Reading a nanobody interface with an ArsR-type protein

The target is an HTH ArsR-type domain-containing protein from unclassified Thermoplasmatales, and the sequence here may be just one domain of it. Its site combines helical surfaces with short loops whose backbone is open to hydrogen bonding. All structures and binding effects described here are computed, and none has been measured.

Target sequence: MQTQDVLGELNDYAGIFKLLGDPTRLHIMAILNLKELCVCELVELLSLSQSNISQHLAKLRSYSLVRERKEAQWIYYSINWERTTLLKEIMGLIRLDKDEIDAIMSFSRKDKCKI

Starting nanobody: QVQLQESGGGLVMTGGSLRLSCAVSGRTSDIATVAWFRQAPGKEREFVSGMIVQYDYPYSADSVKDRFTISRDKTKNTVYLQMNSLKPEDTAVYYCAALVPGSGLVNVDPDYFDYWGQGTQVTVSS

The two are predicted to dock like this:
């Protein structure tokens, strides 16, 4: 085992755990596990400011835990499942309640992400 | 490692009803979603209805959501598609498919589904 490879892997896992150790970021990931969403939908679901949600998404993106997909003027976020197999394990443990799933599934993208 | 077996297809008159069954066996604990797709002659496979197993949560394509209902019997590991008010345009081979974790729980793209049944023919006549 090369010492550089071991230290790099430990730092990577530690970074992932640090980012997901925030309840809001973990909640965002659990929502995105269901389907890809844009910022305004996350704002509505979590009742947090757009700047707060955008800062959390930026941190997740900086560690490649989420991807962006541009469609016309909209940016959609999804989990980057190729980043680490750890994500499947973590998301498999988290449960959203039915009311939140109903809210996520009810979004129509046409009117929600104009900004 | 997962086997899917459809049943219940057949010939039905316009306006009639039919219930499809999908028996799921094997490593069922690895399944995130069970869904129905259909393929009419000369067309691509299209999503019909899905069941998010983790949440027992159904979702359907807009074109069928008022007429088709997906349900699940947990004790039999069986997913059903109740099709009402059938139209000739519903004529297709109906496939049951299963999605494993790691692709999101809600998916309508057949390329993301890992396991497929053999299909069952539904024919709706005038």
């Amino acid at each position: 085992m090369q010492t550089q490879d071991v230290l790099g892997e430990l730092n990577d896992y530690a970074g992932i755990f640090k980012l997901l150790g925030d309840p809001t970021r973990l909640h965002i990931m659990a929502i995105l596990n269901l389907k890809e969403l844009c910022v305004c939908e996350l704002v509505e679901l979590l009742s947090l400011s757009q700047s707060n949600i955008s800062q959390h998404l930026a941190k997740l993106r900086s560690y490649s835990l989420v991807r962006e997909r541009k469609e016309a003027q909209w940016i959609y976020y999804s989990i980057n499942w190729e980043r680490t197999t750890l994500l499947k394990e973590i998301m498999g443990l988290i449960r959203l309640d039915k009311d939140e799933i109903d809210a996520i599934m009810s979004f129509s993208r046409k009117d929600k992400c104009k900004i | 490692q997962v086997q899917l077996q459809e049943s219940g297809g057949g010939l039905v008159m316009t306006g009639g009803s039919l219930r499809l069954s999908c028996a799921v066996s094997g490593r069922t604990s690895d399944i995130a979603t069970v869904a129905w797709f259909r393929q009419a002659p000369g067309k691509e496979r299209e999503f019909v209805s899905g069941m998010i197993v983790q949440y027992d949560y159904p979702y359907s394509a807009d074109s069928v959501k008022d007429r088709f209902t997906i349900s699940r019997d947990k004790t039999k590991n069986t997913v059903y598609l109740q099709m009402n008010s059938l139209k000739p345009e519903d004529t297709a081979v109906y496939y049951c498919a299963a999605l494993v974790p790691g692709s999101g729980l809600v998916n309508v793209d057949p390329d993301y589904f890992d396991y497929w049944g053999q299909g069952t023919q539904v024919t709706v006549s005038s």

Numbering runs sequentially along each chain, without an antibody scheme. In the binder's CDR2 loop, Q54 and Y55 hydrogen-bond to the backbone of target I94 and L96, respectively. Binder Y57 bonds to target D102, and binder Y59 rests on target M105. In CDR3, L105 and V106 pair backbone to backbone with target N33 and L34. Every edit is to the binder, and each mutant is compared with the parent sequence, the best design so far.

Y57W makes the modelled interaction weaker. Tryptophan lies against target K98 and I101 but gives up tyrosine's contact with target M105 and its hydrogen bond to target D102. A larger ring apparently cannot replace a well-placed hydroxyl.

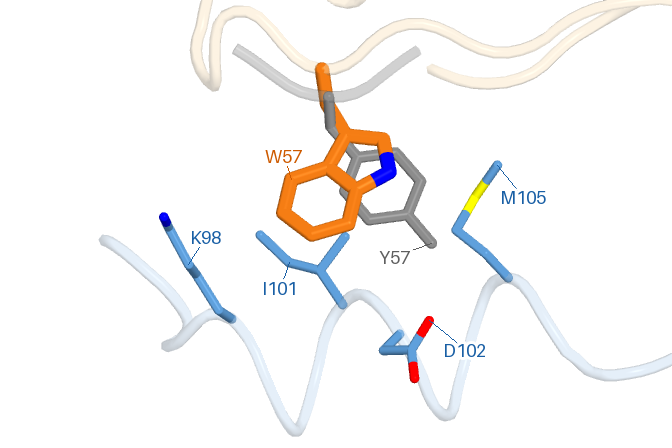
Y57W, with the old side chain gray, the new one orange, and target K98, I101, D102 and M105 blue. Each close-up shows one of several predicted models, with close polar atoms joined by dashes; a bond that most other predictions lack is treated as absent in the text.

With L99K, predicted affinity rises, and the edit enters the parent sequence. Neither side chain at this CDR3 position touches the target consistently, so the contacts do not explain the gain.

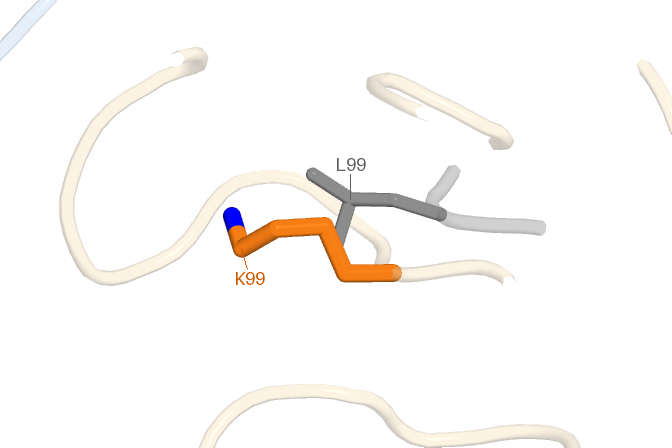
L99K, with no target residue near enough to draw.

T33V, G104I and V106S together give a far poorer predicted binder. Position 33, in CDR1, stays off the target. Binder residues 105 and 106 lose their backbone pairing with target N33 and L34, while the new isoleucine reaches target R69, suggesting that CDR3 has shifted.

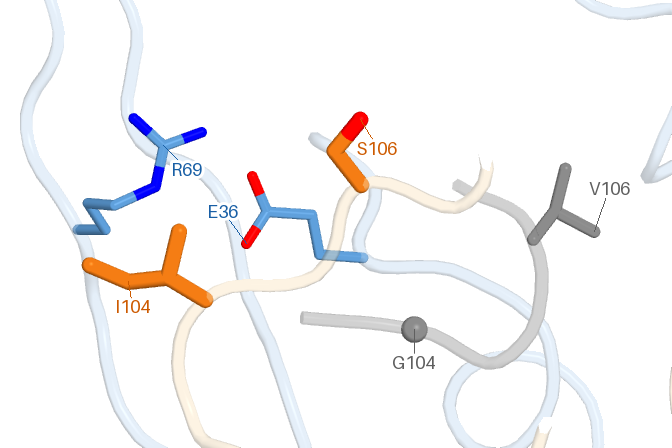
V106S and G104I near target E36 and R69, with the old binder laid onto the new pose.

Y55I, G102H and G104P make predicted affinity fall sharply. Tyrosine lies across target L34, R95 and I101 and bonds to the L96 backbone, whereas isoleucine only grazes I101. Histidine brushes target W81 and proline meets target K35. Losing the ring is a plausible cause, though it is not tested alone.

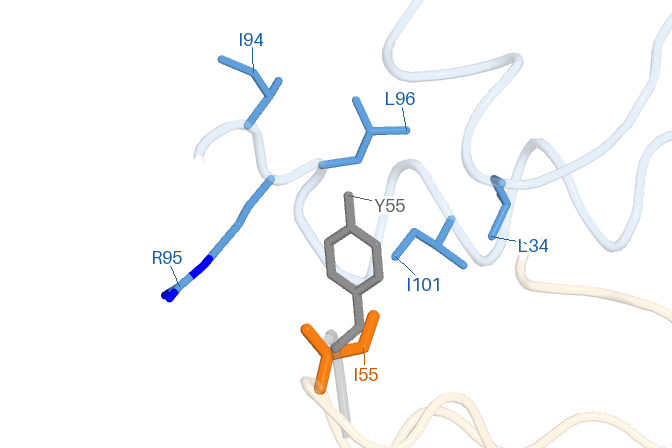
Y55I among target L34, I94, R95, L96 and I101.

V106S alone is predicted to be deleterious. Valine's contact with target M105 disappears, along with CDR3's backbone pairing to target N33 and L34. In this parent sequence, the nonpolar side chain may help hold the loop in place.

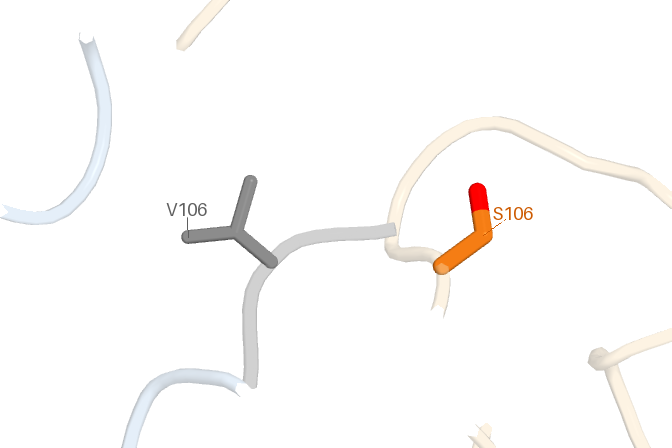
V106S, with the old binder laid onto the new pose and no target residue near enough to draw.

The mutant carrying Y55T, G102A and S103V is much less likely to bind, by the model. No reliable bound arrangement emerges, so its contacts cannot be read. Threonine is probably too short to cover tyrosine's surface, but the CDR3 edits beside target W81 may also contribute.

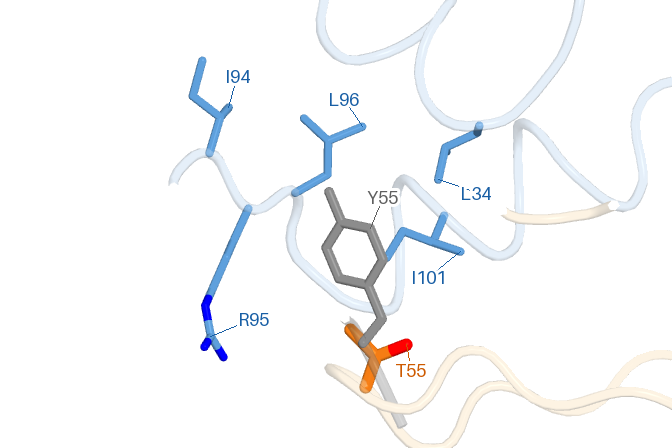
Y55T with target L34, I94, R95, L96 and I101.

Combining Y55K, Y59F and G102Y makes the modelled interaction much weaker, and the binder's placement is again uncertain. Lysine would replace an aromatic ring with a positive charge near target R95, one possible liability among these edits.

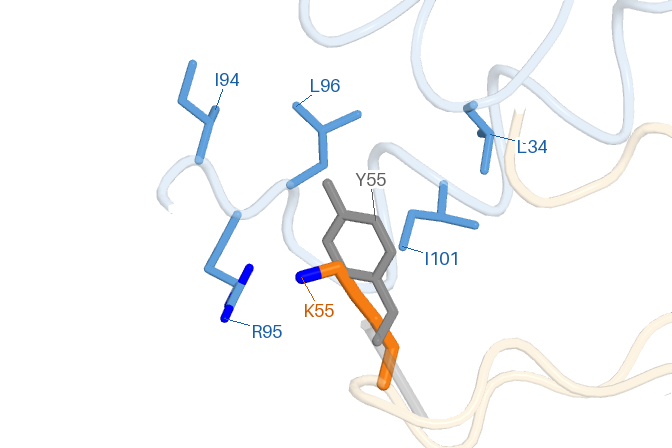
Y55K with target L34, I94, R95, L96 and I101.

Y55F, Y59G and L105V are predicted to be strongly deleterious together. They remove the hydroxyl that bonds to target L96, delete a ring resting on target M105, and shorten the side chain against target N33 and L34. The resulting complex is too uncertain to show which loss matters.

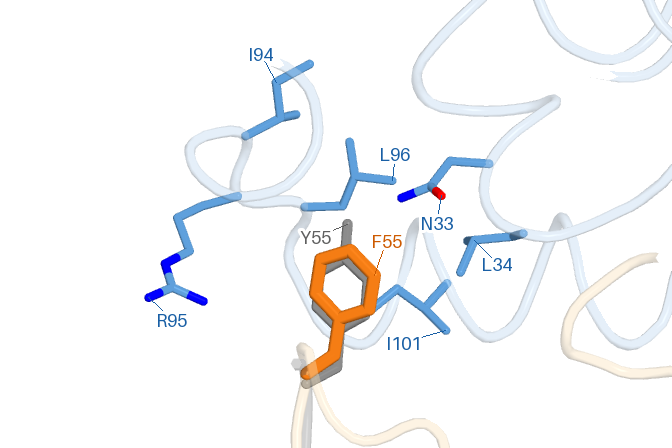
Y55F with target N33, L34, I94, R95, L96 and I101.

Predicted affinity falls steeply with Y57M. Like tryptophan, methionine touches target K98 and I101 but loses target M105 and the bond to D102. Together, these single edits suggest that nonpolar bulk is insufficient here, and that tyrosine suits the helix by covering it while donating a hydrogen bond to the carboxylate.

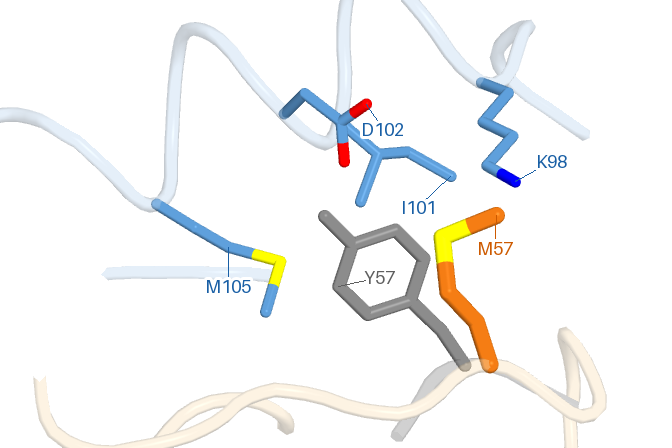
Y57M beside target K98, I101, D102 and M105.

Y59L, S103G and V106S yield a better predicted binder, which becomes the parent sequence. Serine at 106 now keeps the backbone pairing with target L34, adds a side-chain hydrogen bond to that backbone, and touches target M105. Leucine only skims target M105, and glycine remains marginal at target W81. Since V106S alone is predicted to be deleterious, its effect appears to depend on its companions. Perhaps the flexible glycine lets the loop settle with serine's hydroxyl in position.

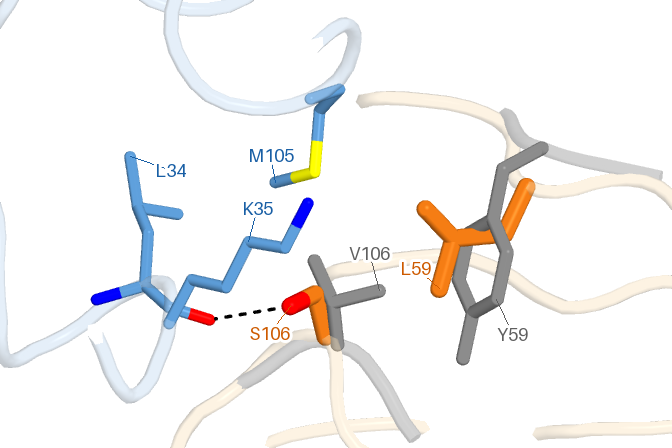
V106S and Y59L with target L34, K35 and M105.

With Q54G, Y57S and G104E, the modelled interaction gets far weaker. Glycine cannot make glutamine's bonds to the backbone of target M91 and I94, and serine loses target D102 and M105. Glutamate touches target K35, but their opposite charges evidently do not compensate.

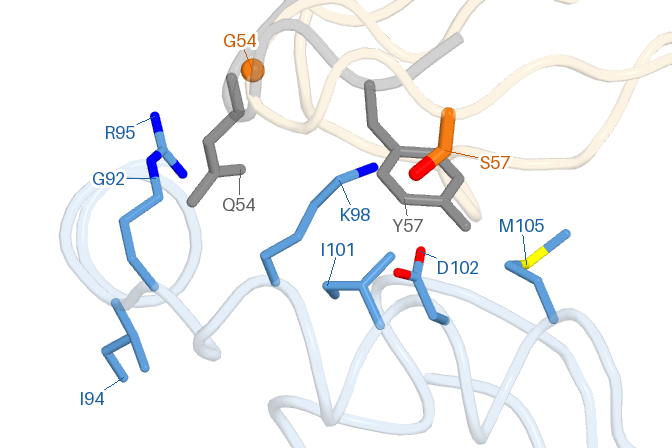
Y57S and Q54G with target G92, I94, R95, K98, I101, D102 and M105.

V53L produces a much poorer predicted binder. Neither residue makes lasting contact with the target, yet binder L105 loses its backbone pairing with target N33 and L34. The extra bulk in CDR2 may act indirectly, changing how the loops sit.

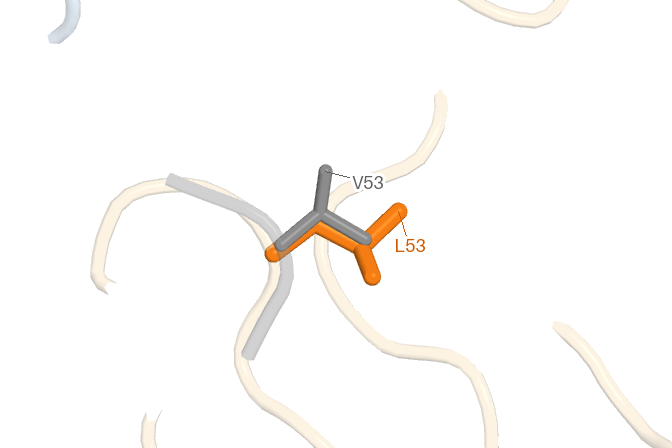
V53L, with no target residue near enough to draw.

D30S, Q54R and G102M leave the nanobody far less likely to bind, by the model. Binder D30's salt bridge to target K88 is lost, and methionine finds no stable partner. Arginine still bonds to the target backbone but brings positive charge close to target R95, which may repel it. Neighbouring binder Y55 also loses its bond to target I94.

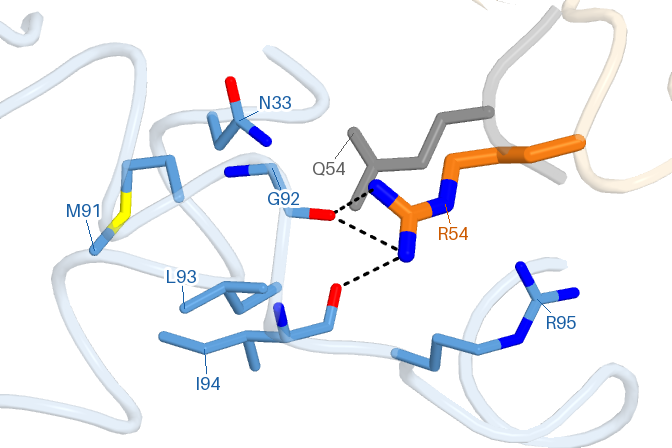
Q54R with target N33, M91, G92, L93, I94 and R95.

For L105H, predicted affinity falls a long way. Leucine nestles against target N33 and L34, while the more polar histidine merely grazes target E36. Backbone pairing is lost at binder positions 105 and 106 alike, suggesting that main-chain bonds here depend on a side chain that fits.

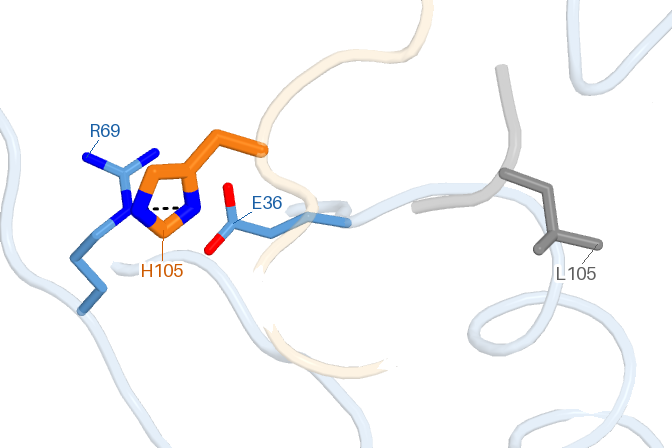
L105H near target E36 and R69, with the old binder laid onto the new pose.

T33V, V53L and G104I make the modelled interaction stronger, and all pass into the parent sequence. Only the isoleucine touches the target, lying against K35, whose long aliphatic stem can suit a nonpolar neighbour. The backbone of binder G102 gains a bond to target W81, although the salt bridge to target K88 and binder L105's backbone bond to target L34 are lost. Each edit has already appeared in a poorer predicted binder, so context seems to matter, and none earns the credit alone.

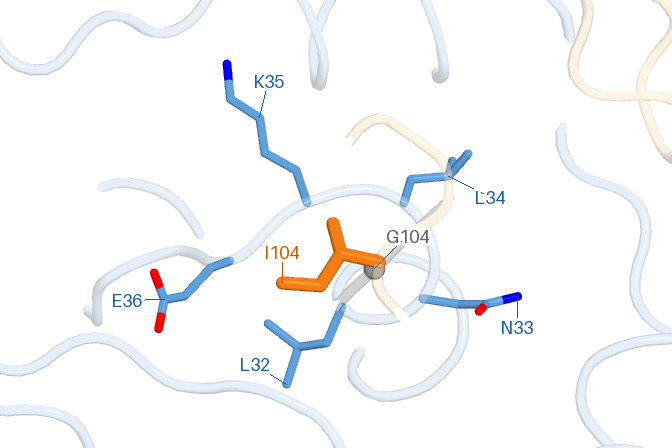
G104I with target L32, N33, L34, K35 and E36.

The combination of I104G, L105N and S106T is predicted to be highly deleterious. Threonine preserves serine's contacts, and asparagine pairs with the backbone of target N33 and L34. However, close side-chain contact with target N33, L34 and K35 fades, and the bond to target W81 goes. Backbone pairing alone appears insufficient.

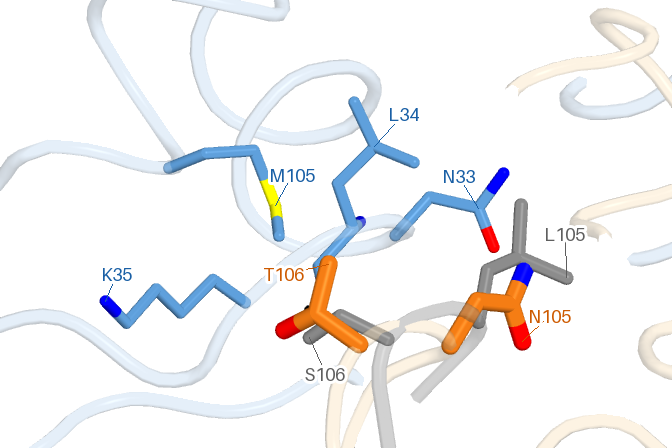
S106T and L105N with target N33, L34, K35 and M105.

Y55Q is a poorer predicted binder. Glutamine bonds to the backbone of target I94 and L96 and still touches I101, but loses the ring's packing against target L34, R95 and L96. This suggests that tyrosine's broad surface matters beyond its hydrogen bond.

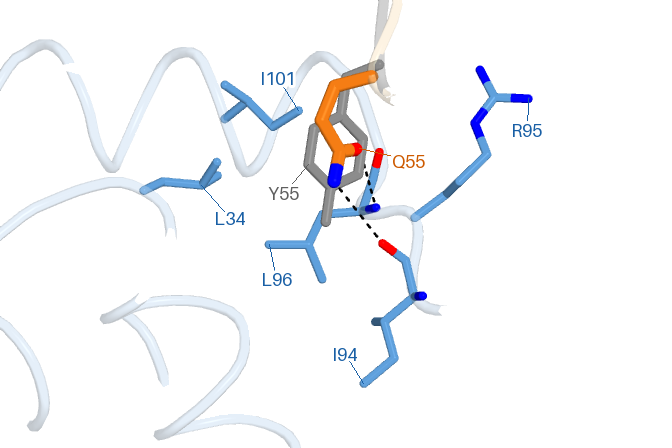
Y55Q among target L34, I94, R95, L96 and I101.

With Y55H, Y57P and L105F, predicted affinity falls greatly, and the binder cannot be placed with confidence. All three edits replace central contact residues, and proline may also distort CDR2, but their effects cannot be separated.

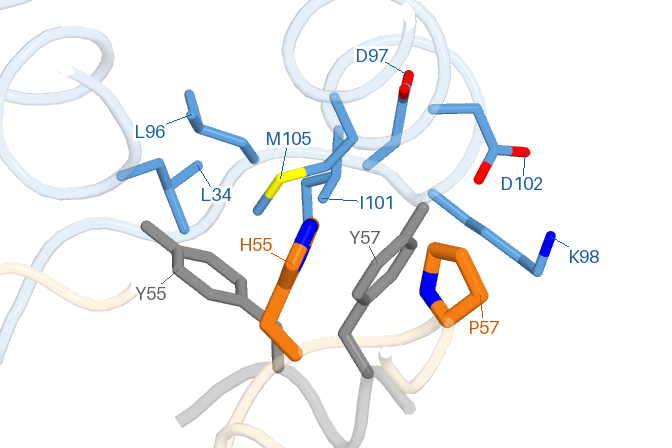
Y55H and Y57P, laid onto the earlier design's pose, with target L34, L96, D97, K98, I101, D102 and M105.

The best design overall carries T33V, V53L, Y59L, L99K, S103G, G104I and V106S. It is a far better predicted binder than the starting nanobody, and its interface is modelled with confidence.

Final sequence: QVQLQESGGGLVMTGGSLRLSCAVSGRTSDIAVVAWFRQAPGKEREFVSGMILQYDYPLSADSVKDRFTISRDKTKNTVYLQMNSLKPEDTAVYYCAAKVPGGILSNVDPDYFDYWGQGTQVTVSS

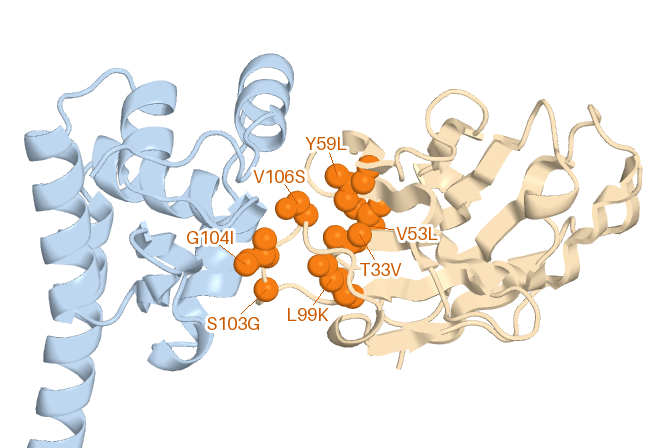
The whole final complex, with the target pale blue, the binder pale orange, and side chains that differ from the start as orange spheres.

The predictions favor a binder that bonds to this target's exposed backbone while covering the nonpolar surface beside it. In CDR2, that means a neutral glutamine at 54 for the backbone of target M91, G92 and I94, a tyrosine at 55 spanning target L34, R95, L96 and I101, and a tyrosine at 57 lying along the helix and bonding to target D102. In CDR3, they favor leucine at 105 against target N33 and L34. Given the accompanying edits, they also favor isoleucine at 104 against target K35 and serine at 106 bonding to target L34.

The predictions argue against replacing the tyrosines at 55 and 57, putting polar side chains at binder position 105, or pulling CDR3 away from target N33 and L34. More tentatively, they disfavor positive charge near target R95. Edits such as V53L and V106S are best judged in combination, since each lowers predicted affinity alone yet belongs to the best design.